Researcher: A phenylalanine sits on a helix of our target, the cytotoxic translational repressor of a toxin-antitoxin stability system, with two aspartates a little further along the chain. We are looking at a nanobody against that site.

The target is: MYQVRYSKKAQKQIKKLDKSVQRFLFSWIDKHIDGSDNPRQFGKGLTGNHAREWRYRIGDYRLICDIEDDKLIILALEFGHRRDIYK

The starting nanobody is: EVQLVESGGGLVQTGDSLRLSCAASGSIVSDGKLAWFRQAPGKQRELVARVSSEGKIIYADFAKVRFTISRDTAKQTVYLQMSSLRPEDTAVYYCAVLVLLDAYWGQGTQVTVSS

Predicted structure:
Amino acid sequence: MYQVRYSKKAQKQIKKLDKSVQRFLFSWIDKHIDGSDNPRQFGKGLTGNHAREWRYRIGDYRLICDIEDDKLIILALEFGHRRDIYK
Amino acid sequence: EVQLVESGGGLVQTGDSLRLSCAASGSIVSDGKLAWFRQAPGKQRELVARVSSEGKIIYADFAKVRFTISRDTAKQTVYLQMSSLRPEDTAVYYCAVLVLLDAYWGQGTQVTVSS
Repeated sequence: MYQVRYSKKAQKQIKKLDKSVQRFLFSWIDKHIDGSDNPRQFGKGLTGNHAREWRYRIGDYRLICDIEDDKLIILALEFGHRRDIYK
Repeated sequence: EVQLVESGGGLVQTGDSLRLSCAASGSIVSDGKLAWFRQAPGKQRELVARVSSEGKIIYADFAKVRFTISRDTAKQTVYLQMSSLRPEDTAVYYCAVLVLLDAYWGQGTQVTVSS
């Protein structure tokens, strides 16, 4: 099972959001990726300078991750509104 | 304010079983995940298992065959049944409540498995 962890940067970004958005985010993560055997079932791989990163779409928000298959960890690197993150 | 009281640790032999329990109290506990972590000397604290308020269970791969987590929602008590214990399971085992990004920790209970 893959486990989601959060970088310091991602934690700071999430803490700035309203609690309702935080609950929405964590509910989505709990349902779709945390504890998953297939973390790439959702989302898309990135290209270019970010080719090792994986992006999930969560409503109007984006979660950028590093999927560490050897450790079974999905490391959340960044989280933010789609206008503010990688686009 | 969250309070976590662990019990059930001790010294056992290879092949033995142990059951850890943790009583959790506080207004946020019913909405949180209850979890067991462990930390061996010189190593980072690692998840063993967690259970959500809705009953979803996640195990670390090393734990999913030999360990069973359960949650009594009425008492907000979490249990870890450990079977077929090995010397590498020797660690301090911590109970935790996880709410969004926040984690609240118990003081830990030592489990020592002799060969």

Modeller: All structures and outcomes here are computed, not measured. Numbering runs sequentially along each chain, with no antibody scheme.

The phenylalanine is F26, and the binder's CDR3 meets it through L100 and L101. Binder K33, in CDR1, forms a salt bridge with target D30, and R50, in CDR2, forms one with target D34. Also in CDR2, K56 hydrogen-bonds to the backbone of both aspartates, and I58 lies against the target's N-terminus. Each design is compared with the template, meaning the best so far.

Researcher: Is the binder with S53T and D102S better than the template, worse, or the same?

Modeller: Worse, by prediction, so the template stays. Neither S53 in CDR2 nor D102 in CDR3 has a steady target contact, and the variant cannot be placed reliably. Contacts don't explain this loss.

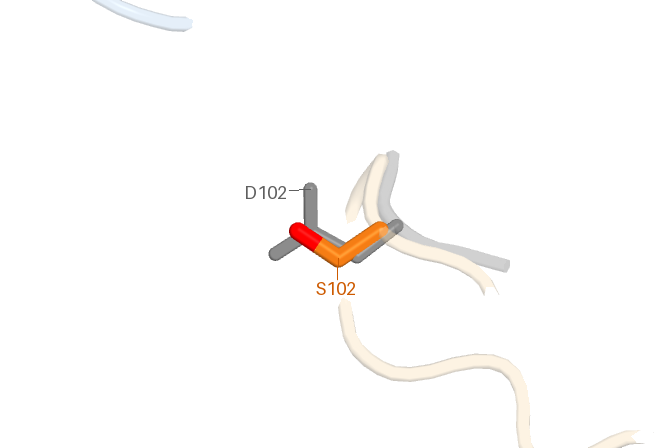
D102S, with no target residue near enough to draw; close-ups show the old side chain in gray, the new in orange and target residues in blue. In every panel, a dashed line is a polar contact in that particular model; the text counts only contacts that most of the models share.

Researcher: Give me a call on I58M with L100Y: keep, cut, or indifferent?

Modeller: Indifferent; predicted binding is about flat, and neither swap is adopted. M58 still touches target M1 and trades D34 and G35 for Q3. Y100 keeps the leucine's packing against target R23 and F26, loses Q22 and adds a hydrogen bond to R23. Gains and losses may cancel.

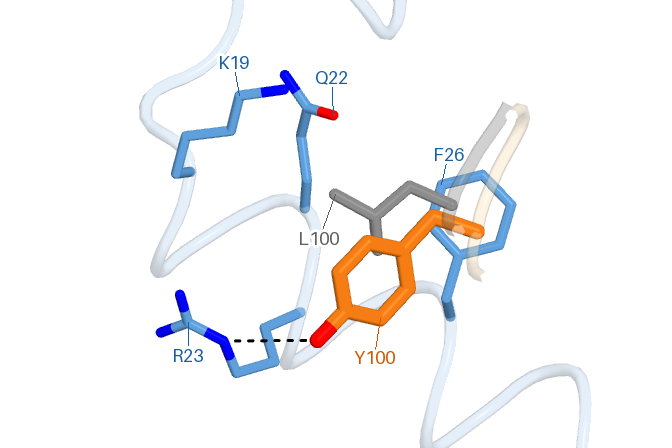
L100Y beside target K19, Q22, R23 and F26.

Researcher: Does L100G bind less or more avidly than the template?

Modeller: More avidly, in the prediction, and it becomes the template. The leucine lies against target Q22, R23 and F26, whereas glycine only grazes F26. Elsewhere, binder K56 gains a hydrogen bond to the backbone of target K31, and I58 trades D34 for Q3. Glycine's backbone freedom may let CDR3 and the rest of the binder settle more comfortably.

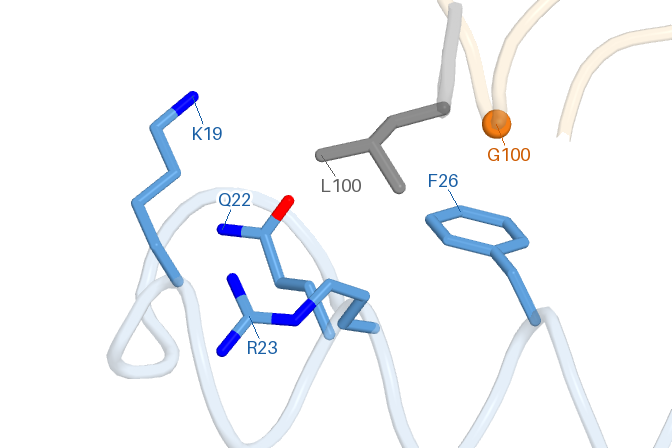
L100G with target K19, Q22, R23 and F26.

Researcher: Can I57T with I58V out-bind the template?

Modeller: No, it is predicted to fall short, and we drop it. CDR2 position 57 only brushes target M1 with either residue. V58 keeps the isoleucine's contacts with target Q3 and G35 and adds M1. Both swaps shed hydrophobic surface, but the contacts show no clear cause.

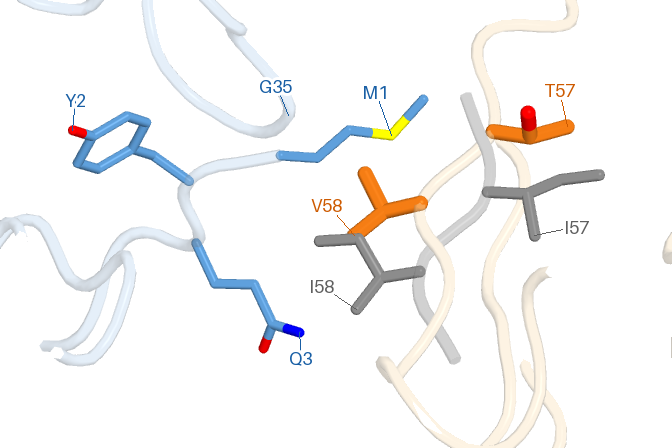
I58V and I57T near target M1, Y2, Q3 and G35.

Researcher: How does I57W with I58D look for binding?

Modeller: Very poor; predicted binding deteriorates sharply, and the template stands. No trustworthy pose emerges. Aspartate replaces a nonpolar contact with target Q3 and G35 and could bring negative charge near target D34. The bulky tryptophan could also disturb CDR2, so the blame can't be divided.

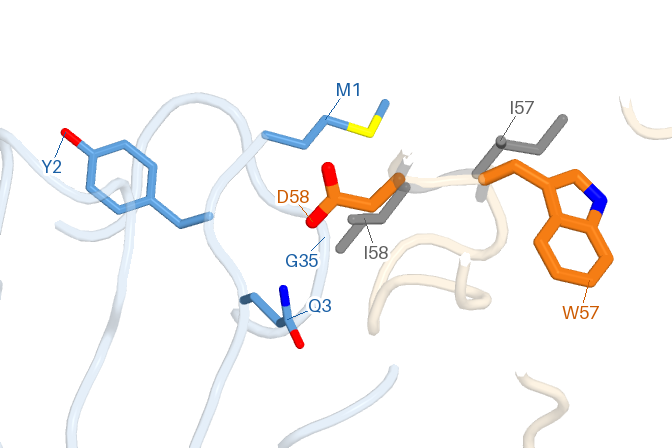
I58D and I57W laid onto the earlier design's pose, with target M1, Y2, Q3 and G35.

Researcher: Is K56V with G100N better, worse, or the same?

Modeller: Far worse in the model, so both are discarded. The template's K56 hydrogen-bonds to the backbone of target D30, K31 and D34, which a valine side chain cannot do. Asparagine also removes glycine's flexibility beside F26. With no dependable pose, either swap could be responsible.

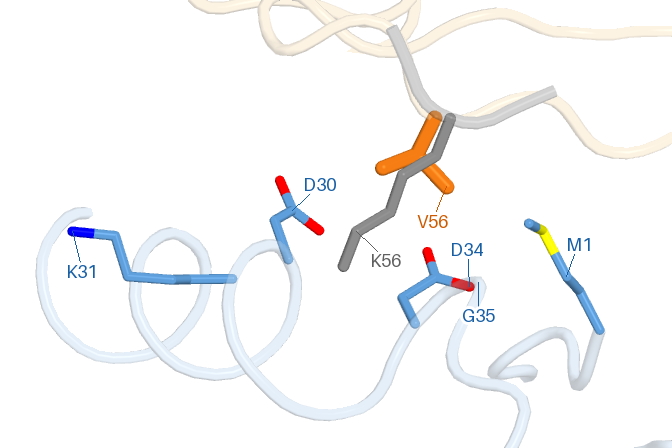
K56V among target M1, D30, K31, D34 and G35.

Researcher: Your call on I57V with L101F?

Modeller: Cut; predicted binding worsens. V57 grazes target M1 as before, and F101 meets the same target residues as the leucine: Y6, Q11, I14, K15 and F26. A flat, rigid ring may fit that largely nonpolar hollow less well, though the unchanged contacts don't show it and I57V may contribute.

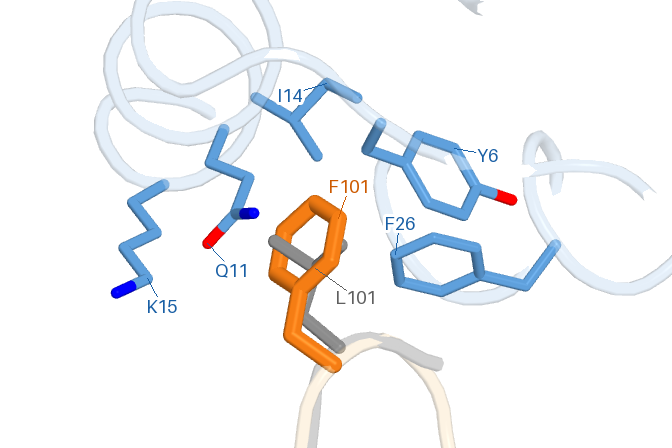
L101F amid target Y6, Q11, I14, K15 and F26.

Researcher: Does G100I with L101M bind less or more avidly?

Modeller: Much less avidly, by prediction, and the template is unchanged. The variant has no convincing pose. Branched isoleucine could stiffen the loop beside target F26, while methionine changes the shape presented to the hollow around Y6 and I14. The two effects can't be separated.

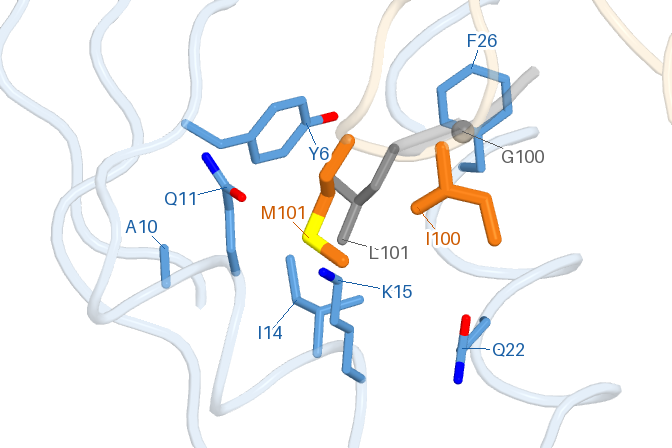
L101M and G100I near target Y6, Q11, I14, K15, Q22 and F26.

Researcher: Can R50K with E54D out-bind the template?

Modeller: No, it roughly ties in the prediction and is not carried forward. K50 preserves the salt bridge to target D34, suggesting that either positive side chain serves. In CDR2, the shorter D54 loses glutamate's faint touch on target K31. Binder K56 loses its bond to that residue's backbone, while I58 regains target D34.

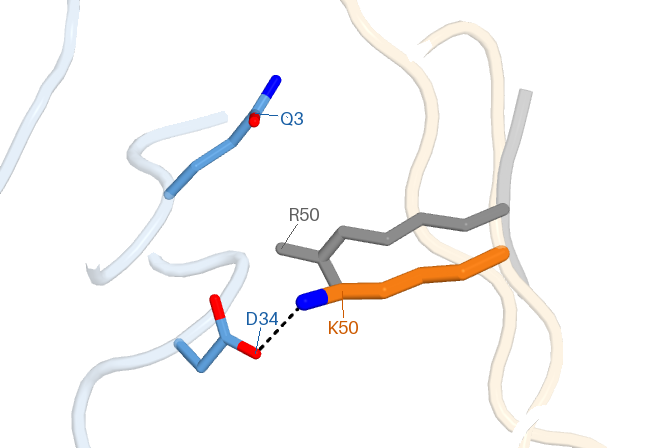
R50K beside target Q3 and D34.

Researcher: How does E54G with A103S look?

Modeller: Unremarkable, with predicted binding about unchanged, so we keep the template. G54 gives up the light contact with target K31, and binder K56 again loses its bond there. CDR3 position 103 has no steady contact either way. Those links to K31 appear dispensable.

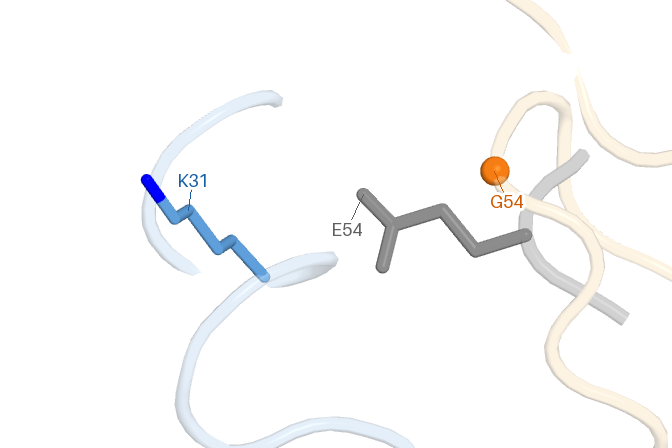
E54G next to target K31.

Researcher: Is I58M with V99W better, worse, or the same?

Modeller: Better, as predicted, and both enter the template. V99 in CDR3 has no steady contact, but tryptophan reaches target R23 and F26. Its broad ring suits both an aromatic neighbour and an arginine side chain. M58 trades target G35 for M1 and keeps Q3, while K56 loses its bond to target K31. Since I58M was also in a neutral pair, W99 is the likelier contributor, though it isn't isolated.

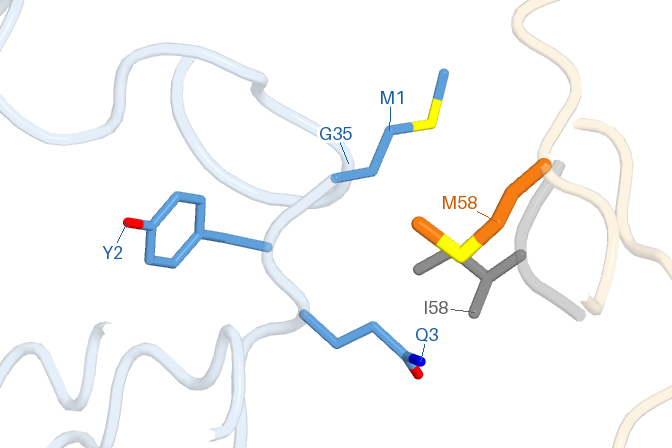
I58M with target M1, Y2, Q3 and G35.

Researcher: Keep, cut, or indifferent on L101S?

Modeller: Cut; modelled binding worsens. Serine still reaches target Y6 and Q11 but loses the packing on I14, K15 and F26. Binder D102 gains a salt bridge to target K15, which is not enough to compensate. This lone swap suggests that the hollow needs filling, and a small polar side chain leaves too much empty.

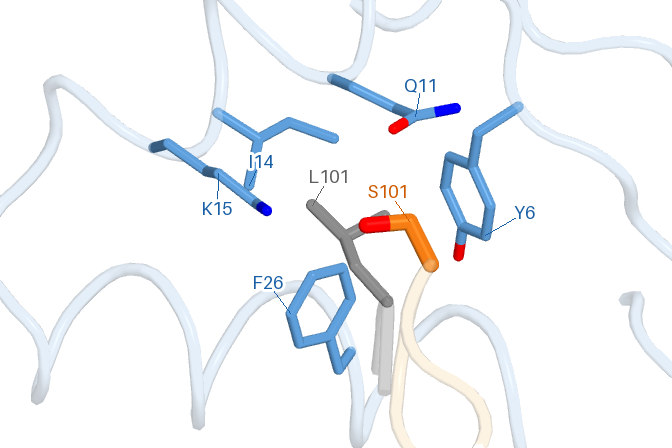
L101S with target Y6, Q11, I14, K15 and F26.

Researcher: Does E54D with W99D bind less or more avidly?

Modeller: Less avidly, in the model, so the template holds. D99 loses the tryptophan's packing on target R23 and F26 and forms no steady contact, even with that arginine nearby. D54 loses only a glancing touch on target K31 and was tolerated in an earlier pair, so the missing ring is the probable cause.

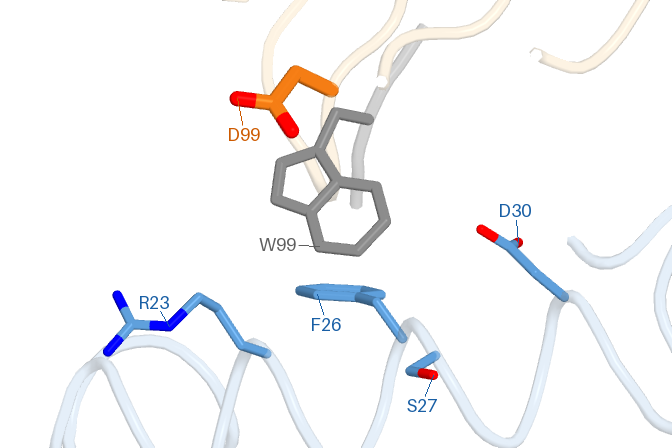
W99D facing target R23, F26, S27 and D30.

Researcher: Can R50Q out-bind the template?

Modeller: No, it is predicted to fall far short, and R50 stays. The salt bridge to target D34 disappears, and glutamine merely brushes Q3. Lysine kept that bridge in a design that held level, so positive charge seems to be what matters here.

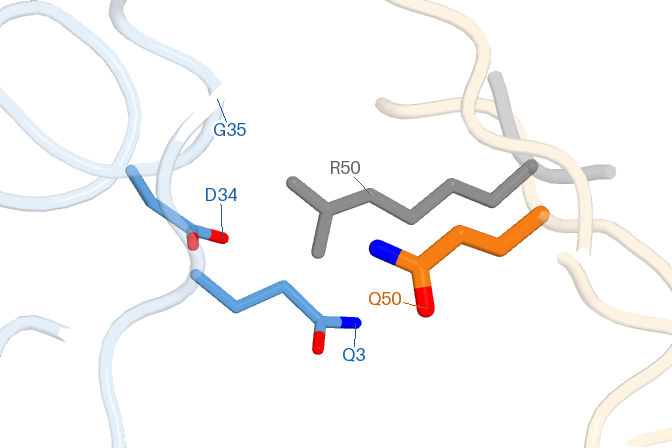
R50Q near target Q3, D34 and G35.

Researcher: How does the binder look with D31L and K56E?

Modeller: Very poor; computed binding drops steeply, and neither is kept. No reliable pose remains. Binder D31, in CDR1, only grazes target D30 in the template, while K56 rests on G35. Glutamate would put a negative charge near target D30 and D34, so repulsion is plausible, but D31L can't be cleared.

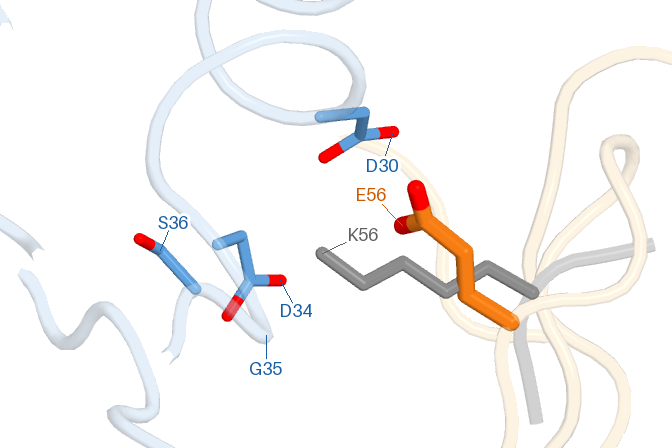
K56E beside target D30, D34, G35 and S36.

Researcher: Is D31I with A103S better, worse, or the same?

Modeller: Better, by prediction, and both join the template. Binder I31 lightly touches target R23 as well as D30, and S103 has no steady contact, like the alanine. Removing a negative charge beside target D30 may relieve repulsion. A103S was in a neutral pair earlier, which points toward D31I without proving it.

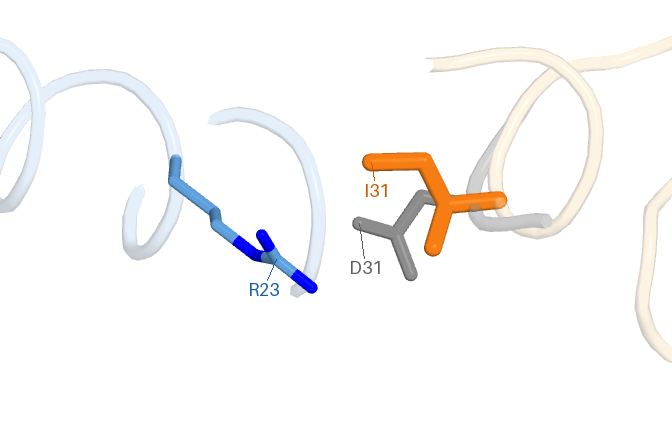
D31I next to target R23.

Researcher: Which design is best overall?

Modeller: That last one, carrying D31I, I58M, V99W, L100G and A103S. It is predicted to bind far better than the start, with moderate confidence in the interface.

Its sequence is: EVQLVESGGGLVQTGDSLRLSCAASGSIVSIGKLAWFRQAPGKQRELVARVSSEGKIMYADFAKVRFTISRDTAKQTVYLQMSSLRPEDTAVYYCAVLWGLDSYWGQGTQVTVSS

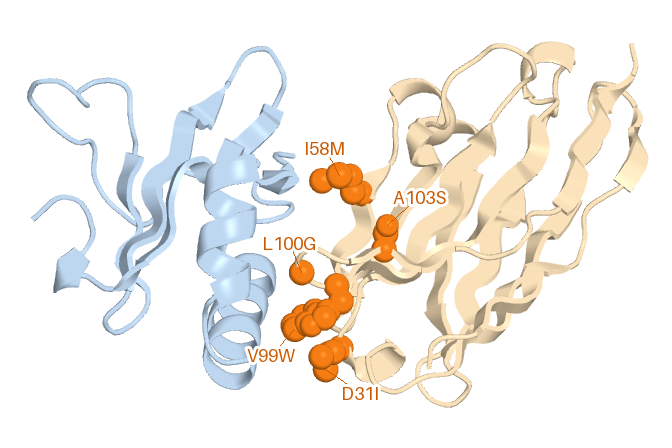
The final complex, with the target pale blue, the binder pale orange and side chains that differ from the start as orange spheres.

Researcher: What does this target want from a binder?

Modeller: The predictions favor positive charge facing its aspartates and nonpolar packing around F26. Binder position 50 wants arginine or lysine for target D34. K33, never varied, bridges to both D30 and D34, and K56 bonds to their backbone. In CDR3, the favored arrangement is tryptophan at 99 against target R23, F26 and S27, glycine at 100, and leucine at 101 in the hollow lined by Y6, Q11, I14, K15 and F26. Methionine at 58 covers target M1 and Q3, and isoleucine also appears to serve.

They argue against neutralizing position 50 or putting a small polar residue at 101. Less certainly, because those swaps came in pairs, they disfavor acidic residues at binder positions 31, 56, 58 and 99, and replacing the glycine at 100 or the lysine at 56.